Mutations in a minibinder against a Rachicladosporium lipocalin-like protein

A tryptophan on a short helix was the most distinctive residue of the site on the target, a lipocalin-like domain-containing protein from Rachicladosporium. Nearby lay aliphatic side chains, a lysine and a glycine pair with accessible backbone.

Target sequence: MAVPLTTNAQNFSGTYTMNKTLGDSSDEMLKMQNIGWIVRKVIANSAVTTTLKQYTDDKGLQKIDLEQLSTGGMKTDEERFLDWEWRDTTDKVWGKVKGRARLIKVDTITDPYLKEGWSQDCLEGEVLENEIESLTEGWKVLQIWGFAEVDGKRRQVRRVRCNKDKKELKIRLVYDWQA

Starting binder, 77 residues: NYAELMKEIKKLIKIYADQITDEENYRNFLSEAKAATKEFEKKFKKASDGGDEDEMEAVVLSFIKKVVALFYKYFRR

Modelled complex:
């Protein structure tokens, strides 16, 4: 289903299913991130549902809680703080990483790939910027989350850049609205 | 290559086992996962010795499906 017009960067809340037909494969990026062949096969053969809950806490800090479920038996629960402060964590798949997130205007984005393709509401409003660095494997990821028309429907889109050493990969992920 | 594959399989099994909170189900999952791993090793070696990359991938995918099924058998029990 199409993402409702009432859903935007100020309220990502909802349940989404990854669209692997319209989205790019993540396999080469996962390989760059030193994810092994077995785990990559699990990811490639799994249906993924993600539930986002965006809210402001008691201290005025905007947050997004993420629950990701896959048919491959991998459940991820993450807390995203939209304050652009680094926080360390250990992920079962990616290991030790640090991450930070914020809402930004599209016109502040410098990478043409990450800047392009957003719907008018994103261009007039904001998008989510998420930066992740491996503390052990040498890769860095910058993700932009927003909304775009893809194959005739408004969908959640994530444009992702991963850098490691002199190598760079850029992919677009697509998520369909469930509820 | 083989050593890295086995390391990855152990990592996958640990990812699943860590999500099973019931102690008896945890032990039963590990027991069956160990048995499934031994069967995988046998089939993978046969496919690898034959140089059949398609069969090697099929054996891996079949193993993954088996381990995922074992996870769901014990996760919700």
């Amino acid at each position: 289903m199409a993402v409702p017009l009432t859903t935007n960067a100020q309220n990502f809340s909802g349940t989404y299913t990854m669209n692997k037909t319209l989205g790019d494969s993540s396999d080469e990026m996962l390989k760059m991130q030193n994810i092994g062949w077995i785990v990559r096969k699990v990811i490639a053969n799994s249906a993924v549902t993600t539930t986002l809950k965006q809210y402001t806490d008691d201290k005025g800090l905007q947050k997004i809680d993420l629950e990701q479920l896959s048919t491959g038996g991998m459940k991820t629960d993450e807390e995203r703080f939209l304050d652009w402060e680094w926080r360390d964590t250990t992920d079962k798949v990616w290991g030790k990483v640090k991450g930070r997130a914020r809402l930004i205007k599209v016109d502040t984005i410098t990478d043409p790939y990450l800047k392009e393709g957003w719907s008018q509401d994103c261009l007039e409003g904001e998008v989510l910027e998420n930066e992740i660095e491996s503390l052990t494997e040498g890769w860095k990821v910058l993700q932009i989350w927003g909304f775009a028309e893809v194959d005739g429907k408004r969908r959640q889109v994530r444009r992702v850049r991963c850098n490691k050493d002199k190598k760079e990969l850029k992919i677009r992920l697509v998520y369909d609205w469930q509820a | 290559n083989y050593a890295e594959l086995m390391k990855e399989i152990k990592k996958l099994i640990k990812i699943y086992a860590d999500q099973i909170t019931d102690e008896e189900n945890y032990r039963n999952f590990l027991s069956e996962a160990k048995a499934a791993t031994k069967e995988f090793e046998k089939k993978f070696k046969k496919a690898s010795d034959g140089g059949d990359e398609d069969e090697m991938e099929a054996v891996v995918l079949s193993f993954i499906k088996k381990v995922v099924a074992l996870f769901y058998k014990y996760f919700r029990r």

Binder helices 1 and 3 lay against the target helix carrying W37, I38, K41 and V42 and extended to its glycines, G72 and G73. All structures and outcomes here were computed, and none was tested by experiment. Each step mutated the best binder so far, called the reference.

Step 1. K11E/F71L changed binder K11, which grazed target V93 from helix 1, and F71, which rested on target G73 from helix 3. The predicted effect on binding was strongly detrimental, and the pair was dropped. The variant could not be placed reliably on the target, and the charge reversal could not be separated from the loss of the ring.

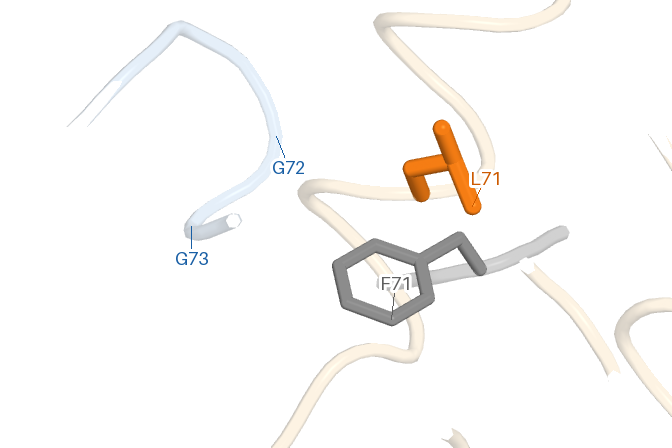
F71L beside target G72 and G73, with the old side chain in gray, the new one in orange and target residues in blue. Throughout, dashed lines are the polar contacts of just the one model drawn; the text counts only contacts that most of the models share.

Step 2. Q19Y replaced a helix 1 glutamine that hydrogen-bonded to the backbone of target G73. Modelled binding deteriorated, so Q19 stayed. The tyrosine bonded instead to the target backbone at K75 and lay against K75 and K92, which apparently did not compensate for the lost bond.

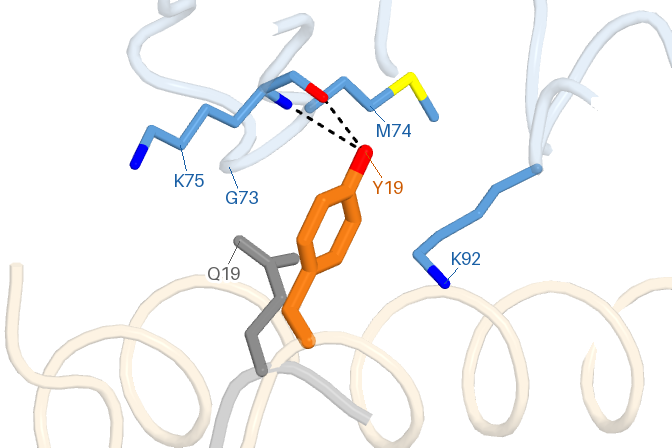
Q19Y with target G73, M74, K75 and K92.

Step 3. Y16T removed a helix 1 tyrosine that covered target G72 and G73 and hydrogen-bonded to the G72 backbone. Under this mutation, predicted affinity fell sharply, and Y16 was retained. No dependable complex emerged. Threonine, short and branched near the backbone, probably could not reach across the glycines.

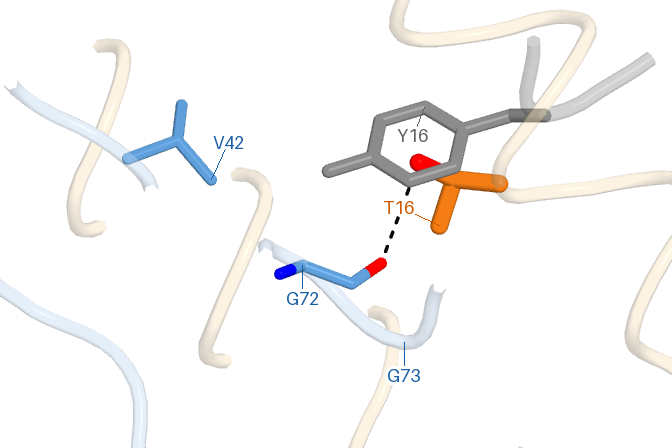
Y16T with target V42, G72 and G73.

Step 4. I15W/V60Y enlarged binder I15, which met target K92 from helix 1, and V60, which met target W37 from helix 3. The variant was predicted to underperform the reference by a wide margin and was discarded. Its position on the target was uncertain; either new ring may have crowded the interface.

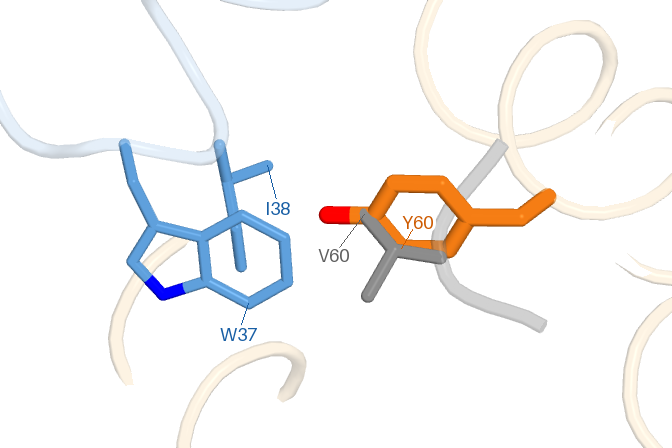
V60Y with target W37 and I38.

Step 5. E57D/Y72F altered helix 3, where E57 formed a salt bridge with target K41, and Y72 touched target G73 and hydrogen-bonded to the S70 backbone. Against the reference, the predicted advantage went to the variant, which replaced it. D57 held no lasting contact, while F72 lay on target T71 and G73. Binder Q19 gained a bond to the target's K75 backbone, and binder I9 left target I38. A plain ring may suit this flat patch, but neither mutation could be credited alone.

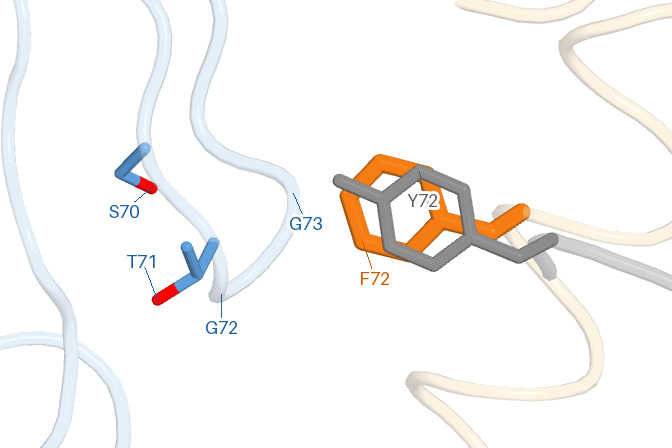
Y72F with target S70, T71, G72 and G73.

Step 6. E8D shortened a helix 1 glutamate that, in the reference, leaned on target G36 and I38. The computed effect on binding was favorable, and D8 was carried forward. It kept those contacts and hydrogen-bonded to the backbone of target W37, I38 and V39. The shorter carboxylate probably sat better against the free amides at the start of that helix. Binder I9 also regained target I38, and binder K11 engaged target V93.

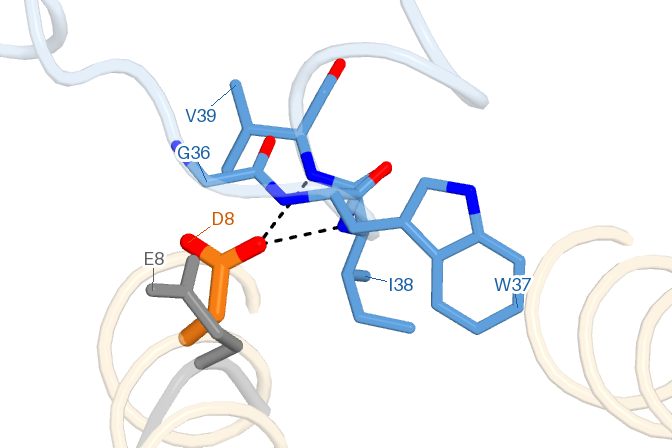
E8D with target G36, W37, I38 and V39.

Step 7. Y16L replaced the tyrosine that lay over target G72 and G73 and bonded to the G72 backbone. Predicted binding remained comparable, and Y16 stayed. Leucine contacted only G73. Taken with the threonine result, this suggested that nonpolar bulk mattered more here than the hydrogen bond.

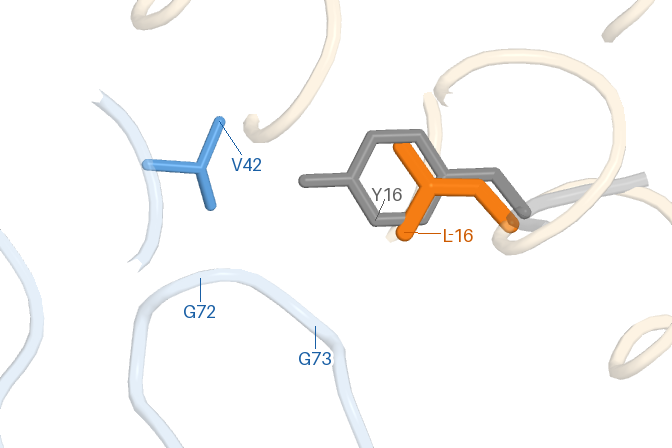
Y16L with target V42, G72 and G73.

Step 8. D57E restored glutamate where aspartate only brushed target W37 and K41. Under this mutation, expected affinity hardly moved, and D57 remained. The salt bridge to K41 returned, but may have been worth little, as is common for charge pairs exposed to water.

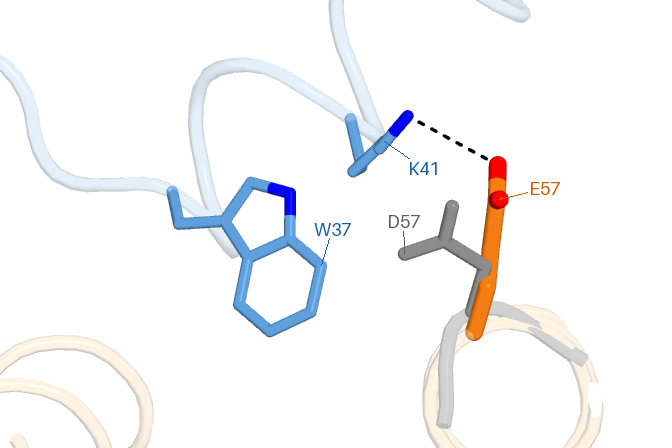
D57E with target W37 and K41.

Step 9. Q19M exchanged the amide bonded to the target's G73 backbone for a nonpolar side chain of similar length. The variant underperformed the reference in modelled binding and was set aside. Methionine only skimmed target G73 and M74. Both replacements of Q19 had lost the G73 bond, making it the likely cause.

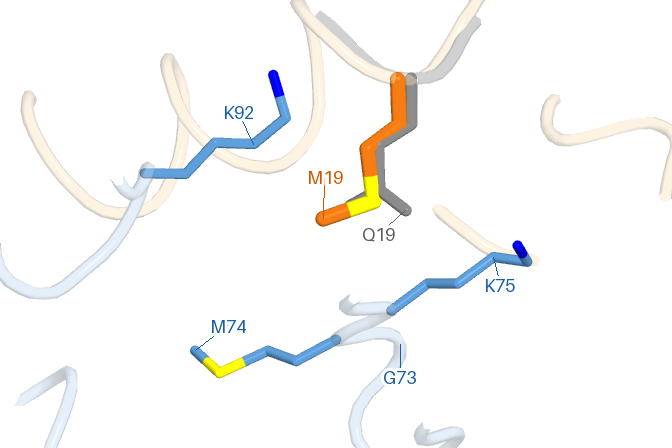
Q19M with target G73, M74, K75 and K92.

Step 10. K11L/F72Y changed binder K11, which touched target V93 and bonded to its backbone, and F72, which covered target T71 and G73. The predicted result was a tie, and the reference stood. L11 made only glancing contact with target V39 and K92, Y72 kept G73, and binder D8 added packing against target V39. The mutations may each have mattered little, or may have cancelled.

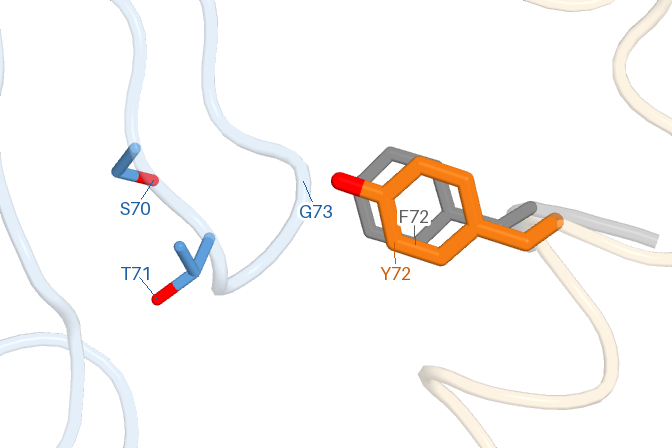
F72Y with target S70, T71 and G73.

Step 11. L5Y put a ring early in helix 1, where leucine sat against target W37 and I38. The predicted effect on binding was neutral, and L5 was kept. Tyrosine touched only W37, binder L12 also lost I38, and binder D8 settled against target V39. The larger ring may have offset the thinner cover of I38.

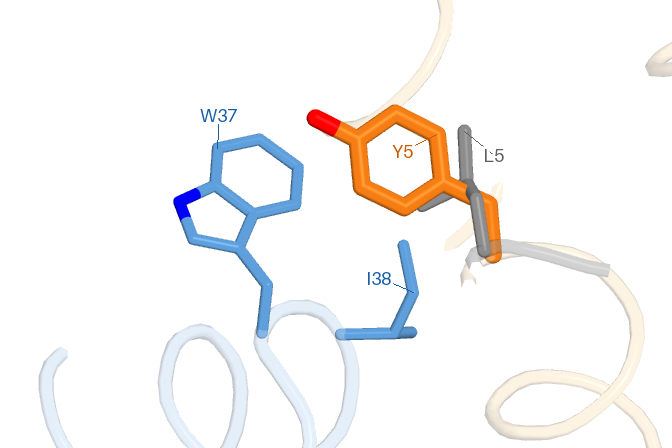
L5Y with target W37 and I38.

Step 12. K42R changed a lysine on binder helix 2 that had no persistent target contact. Computed binding remained comparable, and the mutation was not adopted. Arginine preserved the charge and likewise stayed clear of the target, which probably explained the result.

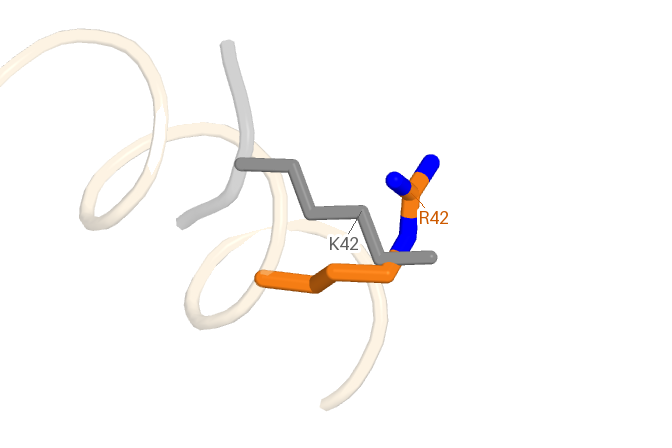
K42R, with no target residue near enough to draw.

Step 13. L61M replaced a helix 3 leucine that lightly touched target K41 and N45. Under this mutation, predicted affinity moved upward, and the variant became the reference. Methionine packed against K41, its longer, flexible chain presumably reaching the aliphatic stem of the lysine more easily.

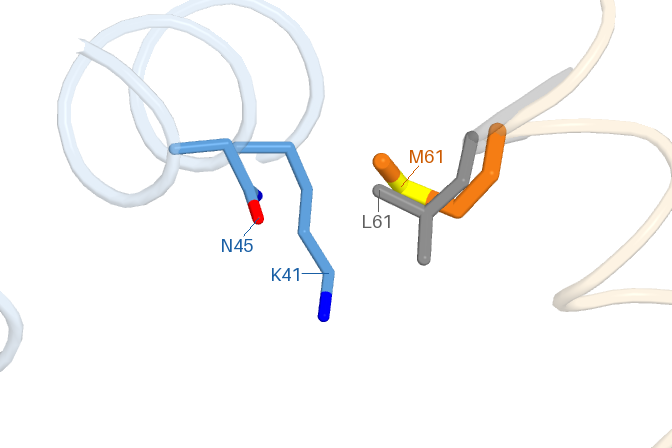
L61M with target K41 and N45.

Step 14. Y2L changed a residue at the start of helix 1 that made no consistent contact with the target. The variant matched the reference in predicted binding and was not kept. Leucine found no partner either, and binder L12 lost contact with target I38 at no apparent cost.

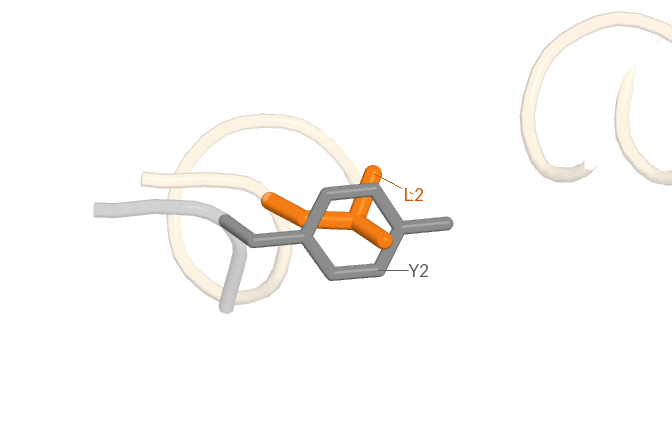
Y2L, with no target residue near enough to draw.

Step 15. V60A trimmed the helix 3 valine that rested on target W37. In modelled binding, the advantage lay with the variant, and A60 was carried forward. Alanine touched both W37 and K41, and F44 of binder helix 2 now reached W37, although binder L12 left target I38. The smaller side chain probably let the tryptophan settle closer to the binder. This fitted step 4, though V60Y was never tested alone.

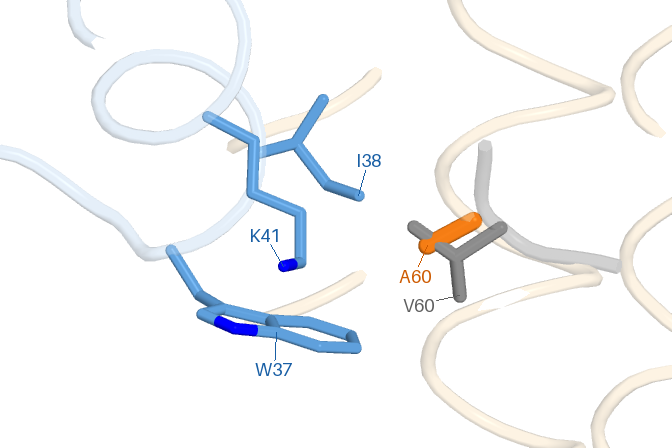
V60A with target W37, I38 and K41.

Step 16. V68I lengthened a helix 3 valine lying against target G72. The expected effect on binding was neutral, so V68 remained. Isoleucine made the same contact, and its extra carbon apparently found nothing more to cover.

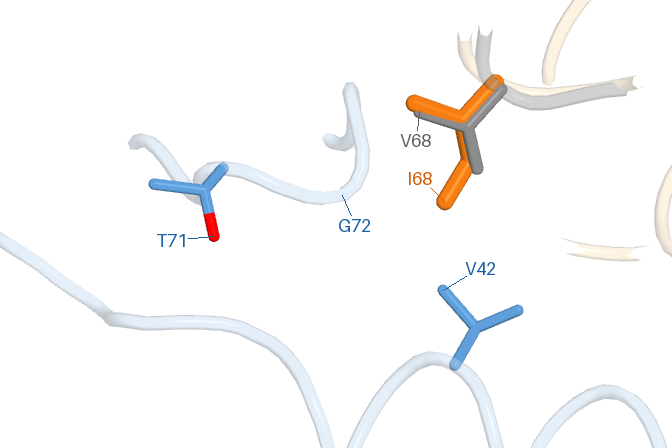
V68I with target V42, T71 and G72.

Step 17. M56Q introduced a polar amide in helix 3 where methionine just reached target W37. Predicted binding remained comparable, and the reference was unchanged. Glutamine touched W37 just as faintly, suggesting a peripheral position with little chemical preference.

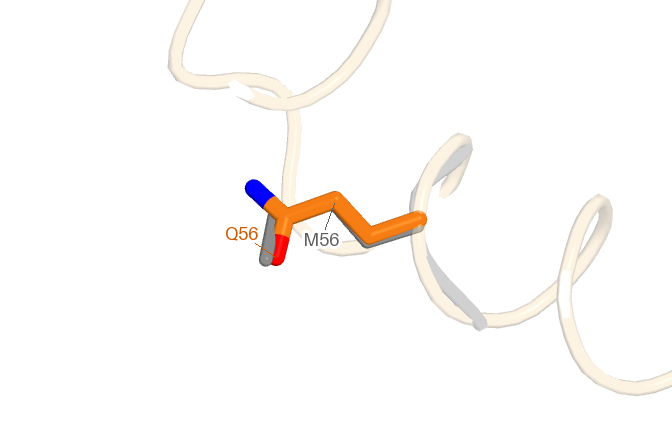
M56Q, with no target residue near enough to draw.

Step 18. I64L/F72Y altered helix 3, where I64 nestled among target I38, K41 and V42, and F72 lay on target T71 and G73. Under this pair, computed affinity moved downward, and neither mutation was kept. L64 lost I38, while Y72 stayed on G73 and bonded to the backbone of S70 and T71. Binder L12 shifted from target V39 to I38, and binder V68 left target G72. Because F72Y had been tolerated alongside K11L, the changed branching at position 64 was the likelier cause, although it was not isolated.

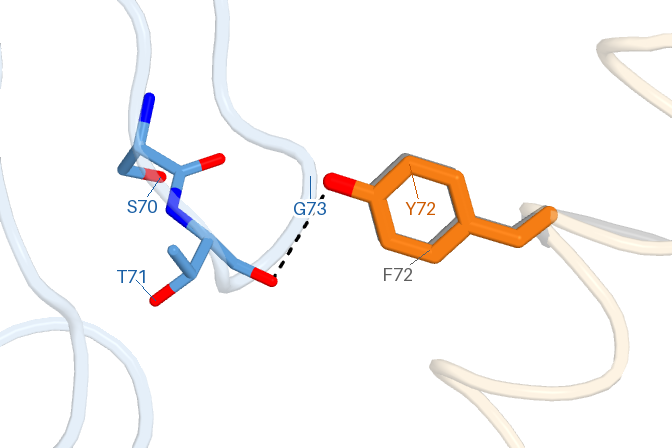
F72Y with target S70, T71 and G73.

The best design was that of step 15, carrying E8D/E57D/V60A/L61M/Y72F. It was predicted to bind far better than the starting binder, and its interface was modelled with confidence.

Final sequence: NYAELMKDIKKLIKIYADQITDEENYRNFLSEAKAATKEFEKKFKKASDGGDEDEMDAVAMSFIKKVVALFFKYFRR

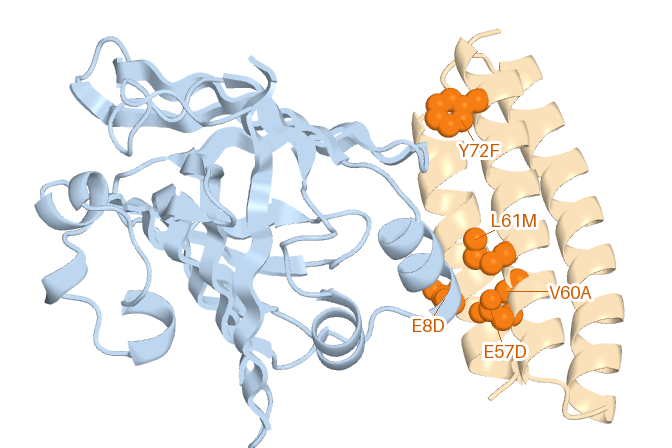
The final complex, with the target in pale blue, the binder in pale orange and side chains that differ from the start as orange spheres.

Overall, the predictions favored polar side chains matched to the target's exposed backbone: aspartate at binder position 8 for W37, I38 and V39, and glutamine at 19 for G73. Along the target helix they favored nonpolar packing from binder L5, I9, L12 and I64, methionine at 61 against target K41 and N45, and a small residue at 60, with binder F44 meeting target W37. The target glycines were covered by binder Y16, V68, F71 and F72, with leucine also acceptable at 16 and isoleucine at 68. Either acid served at 57, and D57 paired with target K41 in the final model.

The predictions disfavored threonine at 16 and tyrosine or methionine at 19. They also disfavored K11E/F71L, I15W/V60Y and I64L/F72Y, each assessed only as a pair. An added hydrogen bond or salt bridge did not by itself ensure better predicted binding.